Q: The target is exocyst subunit exo70 family protein H7 from Abeliophyllum distichum.

Target sequence: MDVADLKSIADCMIGSGYGKEFVRIYDLIRKSIIDESLYNLGVETLTASQVQKMEWDVLEAKIRSWLHVVKIAVKNLFYGERVLFDSVFSSSGKIAESCFVEISRDAAITLFGFLENFAKSKKILSPEKMFRAIDLYEAISDLWPEIEMIFSYDSLSAVKSQAVALVVKLGESIRLMLTQFELAIQQDSLKTPSTGGVHPLTRYVMNYLDLQYEILLDSFFVGEEH

Starting minibinder: MSDADLEDLIETLVIIIDILLSISRYTSPSYRKRYQRRAVDVIVEALADYLDDGDEDDVRDIIEDAVDDFLDDDDDDDDDRRR

Folding the sequences together gives this model.
């Protein structure tokens, strides 16, 4: 097996008028491998209704599993596919875009659909649920450079929109919780005789500020693409 | 397109499929069997523009033989390991 040999064959076939045949085979084989690999990683398709109805202990376990899987899928599976693709099609610009879209779009939508359906569920955030929502946000923020590179083609904008949807809706939910927290402080005024540690409510405010900064950076970056 | 040109194209497509599958490092017997069936169907689809509807079954048999012959040779890929 040699990627350089594959590139040489691709260049030869495209130059000889058999590019359609090469792309068809490339797409069918690599899409099958990506779809199967994602399935074997254990990615589940859950609707927003299913997420809304799920007991928290079950949902939390699925969030933790997804956090592990998304790192592998982005850093190894999709990244490796994009690097392979760029190598094979380095001389074949426009044909290349439709090829990578065909290979990656469905699997990526399945993977990031968990985020979108979690965001749509409108679950009431308690402090514990808010930390898991922050974990999901942080995972996407940490992986965003890879996500941007892997799915850089405009025809893959739906994939990136799924990833961003969680950020937007989590930010809204966290802002609502912090507003309720601020009101609780006003109602409870002066009843907190902390002995020098960080008050739990103060920790939530500090985490919100840090999260809001991350959201602004991501929103600025997404807006720059437009 | 001549019969010789078509056979050369089929052989090239089999090589491409083998390289594409080898990058994934699948080795299970059940995966190899799915590879054989998918390879034949994929080649038939890729060559549909060059095939009359009445010829498809006969060409499929030729493609199956080419895939089988390549997989027998692929079992002897110890040549790469001599290095």
């Amino acid at each position: 097996m040699d990627v350089a040999d594959l590139k040489s064959i691709a260049d030869c076939m495209i130059g000889s008028g058999y590019g359609k045949e090469f792309v068809r085979i490339y797409d069918l084989i690599r899409k099958s491998i990506i779809d199967e690999s994602l399935y074997n990683l254990g990615v589940e398709t859950l609707t927003a209704s299913q997420v809304q109805k799920m007991e928290w202990d079950v949902l939390e376990a699925k969030i933790r599993s997804w956090l592990h899987v998304v790192k592998i899928a982005v850093k190894n599976l999709f990244y490796g596919e994009r690097v392979l693709f760029d190598s094979v099609f380095s001389s074949s610009g426009k044909i290349a875009e439709s090829c990578f879209v065909e290979i990656s779009r469905d699997a990526a939508i399945t993977l990031f659909g968990f985020l979108e359906n979690f965001a749509k569920s409108k679950k009431i955030l308690s402090p514990e649920k808010m930390f898991r929502a922050i974990d999901l946000y942080e995972a996407i923020s940490d992986l965003w450079p890879e996500i941007e590179m892997i799915f850089s083609y405009d025809s893959l904008s739906a994939v990136k929109s799924q990833a961003v949807a969680l950020v937007v809706k989590l930010g809204e939910s966290i802002r609502l919780m912090l507003t309720q927290f601020e009101l609780a402080i006003q109602q409870d005024s002066l009843k907190t005789p902390s002995t020098g540690g960080v008050h739990p409510l103060t920790r939530y405010v500090m985490n919100y500020l840090d999260l809001q900064y991350e959201i602004l950076l991501d929103s600025f970056f997404v807006g720059e693409e437009h | 397109m001549s019969d010789a040109d078509l056979e050369d194209l089929i052989e090239t497509l089999v090589i491409i499929i083998d390289i594409l599958l080898s990058i994934s490092r699948y080795t299970s017997p059940s995966y190899r069997k799915r590879y054989q069936r998918r390879a034949v169907d994929v080649i038939v689809e890729a060559l549909a523009d060059y095939l009359d509807d009445g010829d498809e079954d006969d060409v499929r048999d030729i493609i199956e033989d080419a895939v089988d012959d390549f997989l027998d040779d692929d079992d002897d890929d110890d040549d790469d390991r001599r290095r």

A: The structures and changes in binding described here all come from computation, not measurement.

Q: Binder L20, in the first helix, lies against target L6, I25, Y26, I29 and R30, and its backbone hydrogen-bonds to R30. What does L20→P do?

A: It is predicted to weaken binding sharply, leaving no reliable bound arrangement. Proline probably distorts the helix while giving up leucine's reach into a largely nonpolar patch.

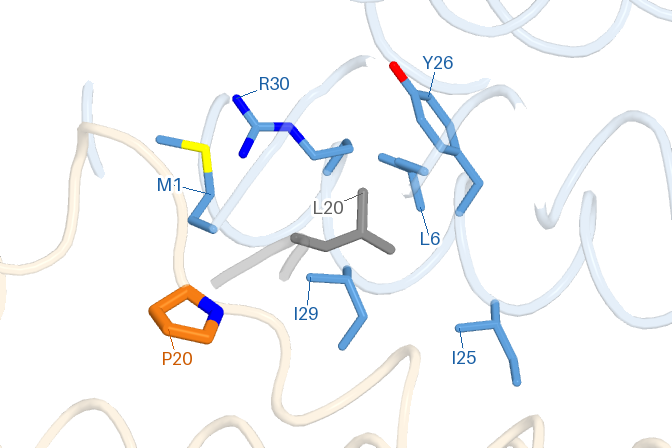
L20→P overlaid on the earlier pose near target L6, I25, Y26, I29 and R30, with the old side chain gray, the new one orange and target residues blue. Throughout, dashed lines are the polar contacts of just the one model drawn; the text follows the consensus of the predictions, so the two can differ.

Q: Binder L9, in the same helix, rests on target Y18. What about L9→R?

A: This variant is predicted to destabilize the complex severely, and its placement becomes uncertain. A long, charged side chain may be a poor substitute for leucine's compact, greasy surface against the ring.

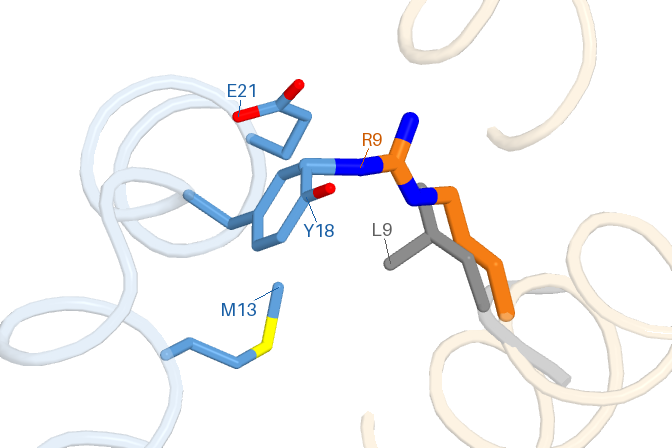
L9→R with target M13, Y18 and E21.

Q: In the second helix, binder A46 touches target I25. How does A46→Y fare?

A: Binding is predicted to be greatly impaired, with no dependable docking. The likely trouble is that a bulky ring cannot fit where a methyl group meets the target.

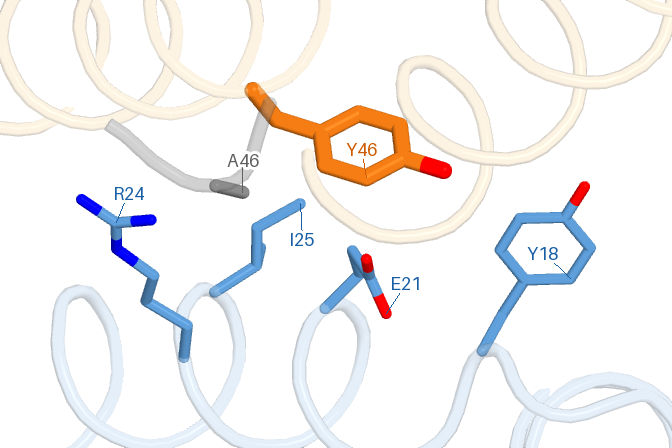
A46→Y with target Y18, E21, R24 and I25.

Q: Nearby, binder I43 only grazes target I25. What follows from I43→W?

A: The edit is predicted to weaken binding greatly, and no convincing complex emerges. So light a contact hardly explains that, though tryptophan might crowd the interface or the binder's own helices.

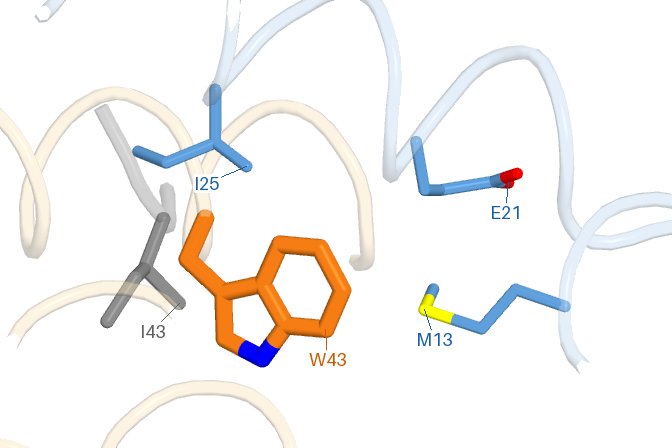
I43→W with target M13, E21 and I25.

Q: Binder R32, in the second helix, has no persistent contact with the target. What happens with R32→V?

A: It is predicted to strengthen binding, and this variant becomes the current lead. Valine makes no lasting contact either, but binder Y26 gains a backbone hydrogen bond to target N40 and a hydrogen bond to N76, while binder T27 settles against target I33. The effect seems indirect, perhaps through the positioning of the loop between the helices.

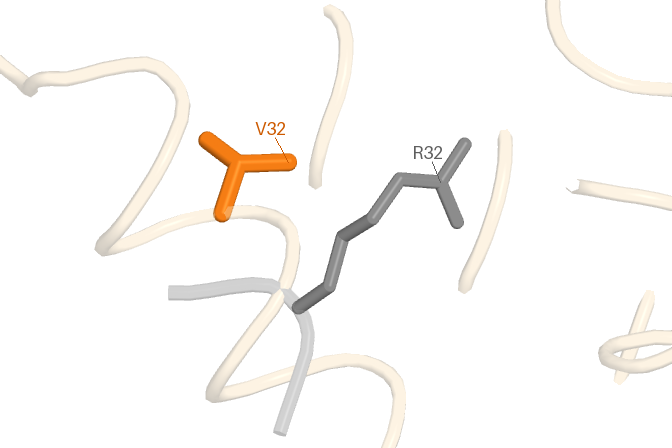
R32→V, with the old binder overlaid on the new pose and no target residue close enough to draw.

Q: In that loop, binder I23 contacts target R30 and L84, with a backbone hydrogen bond to R30. What does I23→A do?

A: The complex is predicted to be far less stable, with no trustworthy binding position. Alanine keeps the backbone groups, so the missing nonpolar bulk is the likelier cause.

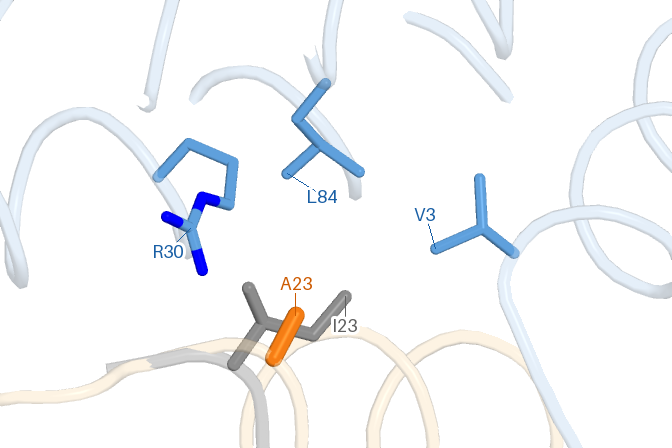
I23→A with target V3, R30 and L84.

Q: In the current lead, binder A46 sits against target R24 and I25. What about A46→D?

A: This edit is predicted to impair binding severely, and the binder finds no clear seat. Although R24 offers an opposite charge, burying a carboxylate beside I25 is probably costly. Together with the tyrosine variant, this suggests a site for something small and nonpolar.

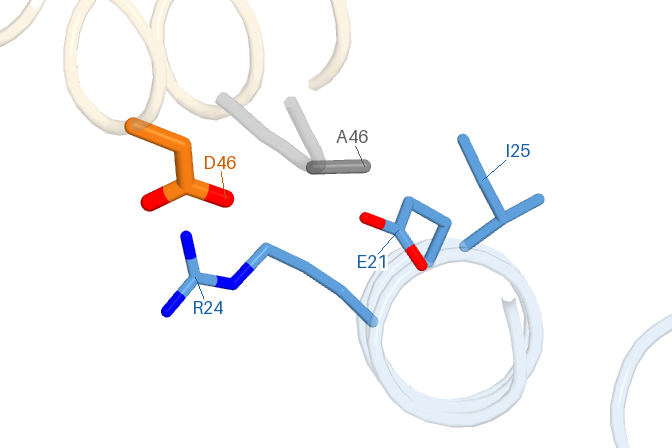
A46→D overlaid on the earlier pose near target E21, R24 and I25.

Q: Next door, binder E45 touches target L28 and has a backbone hydrogen bond with target R24. How does E45→D compare?

A: The change is predicted to stabilize the complex, so it joins R32→V in the current lead. D45 forms a salt bridge with R24 in place of those contacts. Glutamate made that bridge in the starting design, so the shorter side chain may simply present the charge better in the present arrangement.

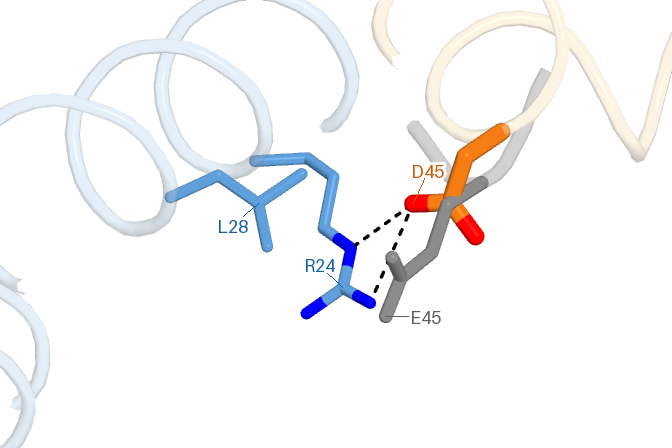
E45→D with target R24 and L28.

Q: Binder I16, in the first helix, meets target I9 and F22. What comes of I16→A?

A: Binding is predicted to stay about the same, and the current lead keeps isoleucine. Alanine still touches I9 but no longer reaches F22. New contacts from binder T12, I15 and I19, to target M13, I9 and D5 respectively, may compensate.

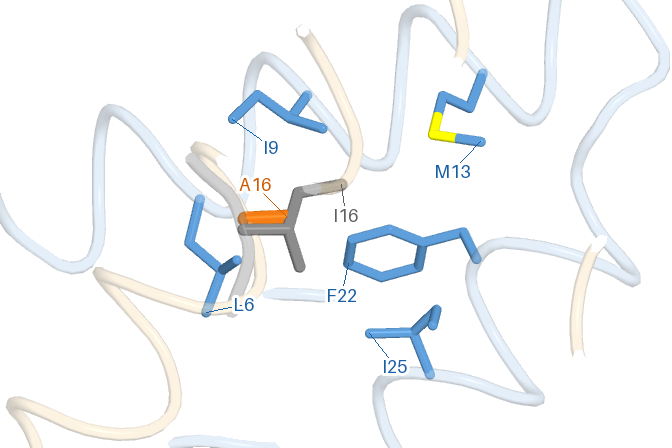
I16→A with target L6, I9, M13, F22 and I25.

Q: Binder Y50, in the second helix, lies against target Y18 and E21 and hydrogen-bonds to E21. What does Y50→L do?

A: It is predicted to weaken binding substantially. Leucine touches both residues but cannot make the hydrogen bond. Farther away, binder I23 loses its packing against target R30, and binder Y26 loses its backbone bond to target N40 and its contact with L41. Tyrosine's ring and hydroxyl may help hold the whole binder in register.

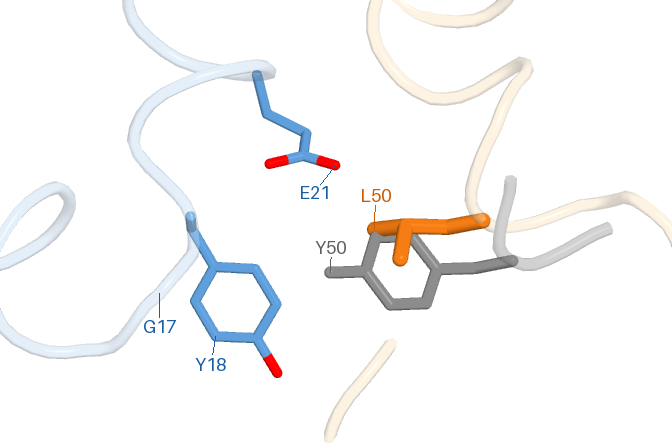
Y50→L with target G17, Y18 and E21.

Q: Binder L20 still contacts target L6, I25, Y26, I29 and R30. What about L20→K?

A: The variant is predicted to destabilize the complex greatly, and no bound geometry can be trusted. Lysine suits a helix, but it would probably push a positive charge among nonpolar side chains and close to R30.

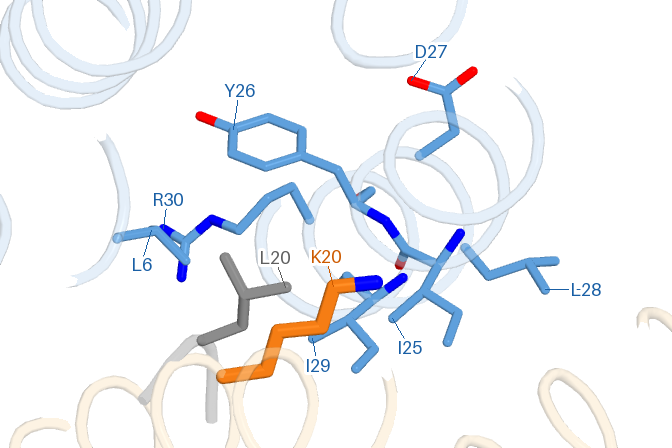
L20→K overlaid on the earlier pose near target L6, I25, Y26, I29 and R30.

Q: And L20→I, facing those same target residues?

A: This too is predicted to impair binding by a wide margin. Isoleucine retains L6, Y26, I29 and R30 but loses I25 and the backbone bond to R30. Binder I23 also loses its hold on R30, and binder Y26 its backbone bond to target N40, despite gains elsewhere such as a salt bridge from binder R34 to target E36. All three replacements suggest that the site needs leucine's particular shape as well as its nonpolar character.

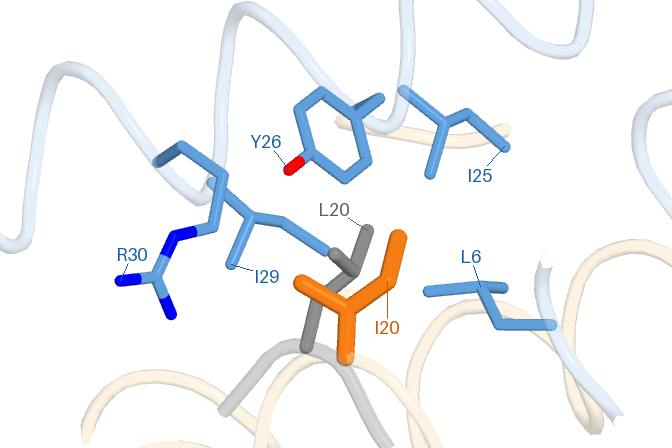
L20→I with target L6, I25, Y26, I29 and R30.

Q: Binder Y31, early in the second helix, hydrogen-bonds to target S32, including its backbone, and touches E36. How does Y31→L fare?

A: The edit is predicted to weaken binding. Leucine lies against S32, I33 and E36 without those hydrogen bonds. Binder Y35 gains a hydrogen bond to target S32, and binder R34 a salt bridge to E36, but binder I23 slips off target R30 and binder Y26 off S37. The hydroxyl of Y31 probably helps position this end of the binder.

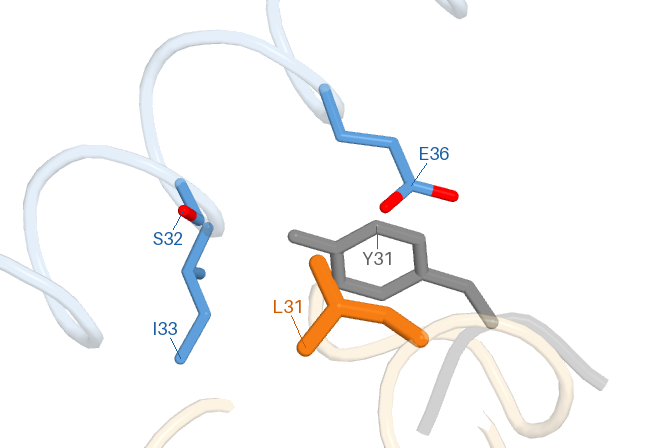
Y31→L with target S32, I33 and E36.

Q: Binder L13, in the first helix, nestles against target M13 and I25. What happens with L13→N?

A: Binding is predicted to be much weaker, with the binder's location left unresolved. Asparagine's polar amide would likely lack hydrogen-bond partners between those greasy side chains.

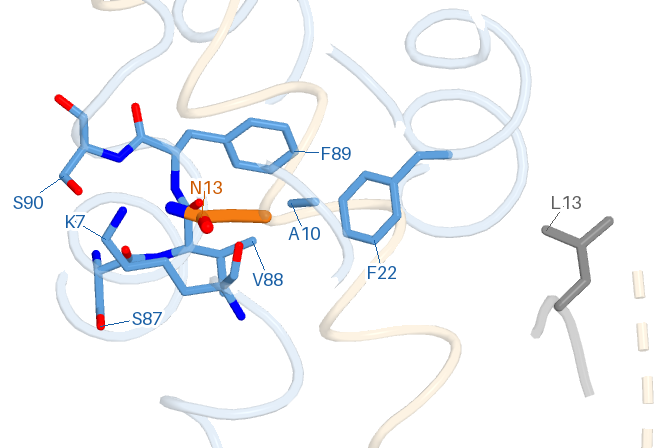
L13→N overlaid on the earlier pose, with target residues including K7, A10, F22 and F89.

Q: One turn along, binder I17 touches target I25 and I29. What about I17→Y?

A: It is predicted to destabilize the complex markedly. Tyrosine keeps only I29, and binder L20 and I23 both lose their backbone bonds to target R30. New contacts appear along the second helix, such as binder V42 with target L28, suggesting that the changed shape shifts the binder.

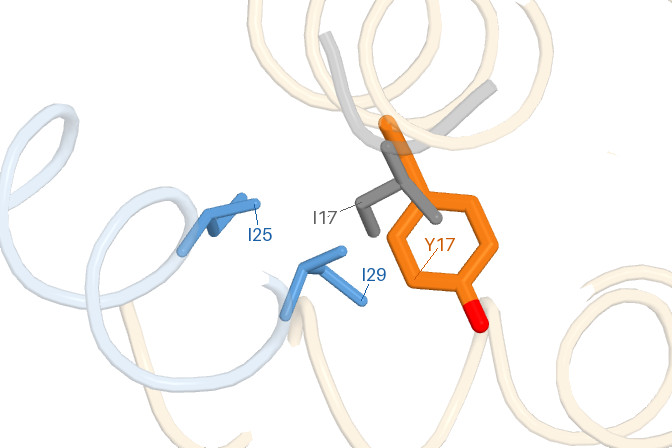
I17→Y with target I25 and I29.

Q: What does I17→L do at that same contact with target I25 and I29?

A: Binding is again predicted to be strongly impaired. Leucine also keeps I29 and loses I25, and binder V42 again meets target L28. Binder L13 loses target M13, binder Y26 its hydrogen bond to N76, and binder T27 its contact with I33. Since leucine is the same size as isoleucine, the position of the branch probably matters for reaching both target residues.

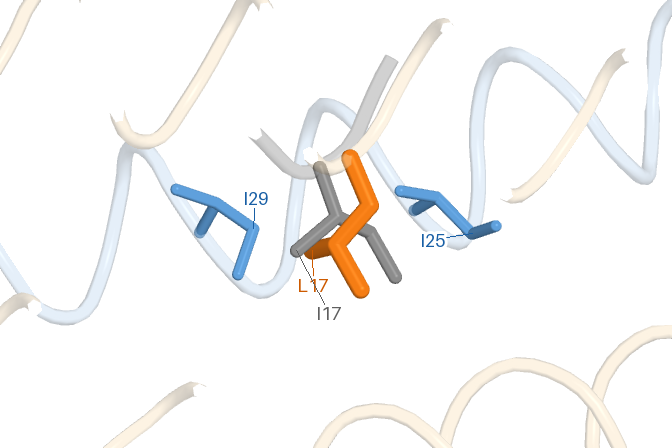
I17→L with target I25 and I29.

Q: Binder M1, at the chain's tip, rests on target Y18. How does M1→W turn out?

A: This variant is predicted to weaken binding. Tryptophan still touches Y18, while binder S24 gains contact with target I33 and binder R25 a backbone hydrogen bond to S37. These contacts do not explain the decline.

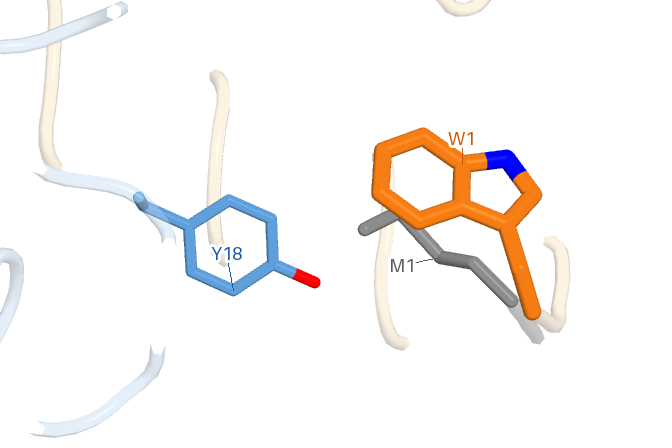
M1→W with target Y18.

Q: Which design comes out best overall?

A: The one carrying R32→V and E45→D, which together are predicted to strengthen binding greatly over the start.

Final minibinder: MSDADLEDLIETLVIIIDILLSISRYTSPSYVKRYQRRAVDVIVDALADYLDDGDEDDVRDIIEDAVDDFLDDDDDDDDDRRR

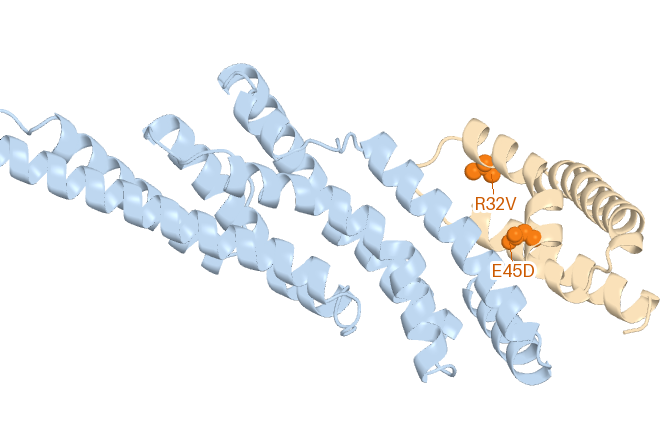
The whole final complex, with the target pale blue, the binder pale orange and side chains that differ from the start as orange spheres.

Q: What does this target want from a binder?

A: The predictions favor a closely fitted nonpolar core: binder L9, L13, I17, L20 and I23 against the surface formed by target L6, M13, Y18, I25, Y26, I29, R30 and L84. Binder positions 17 and 20 are sensitive even to swapping leucine and isoleucine, whereas 16 tolerates alanine. Binder position 46 does best small and uncharged.

Around that core, they favor tyrosines at binder 31 and 50 to hydrogen-bond with target S32 and E21, and aspartate at 45 to pair with target R24. Valine at binder 32 is preferred to arginine, and comes with binder Y26 bonding to target N40 and N76. They disfavor proline, charge or polar groups in the core, trimming I23, and large aromatic replacements at binder 1, 17, 43 and 46.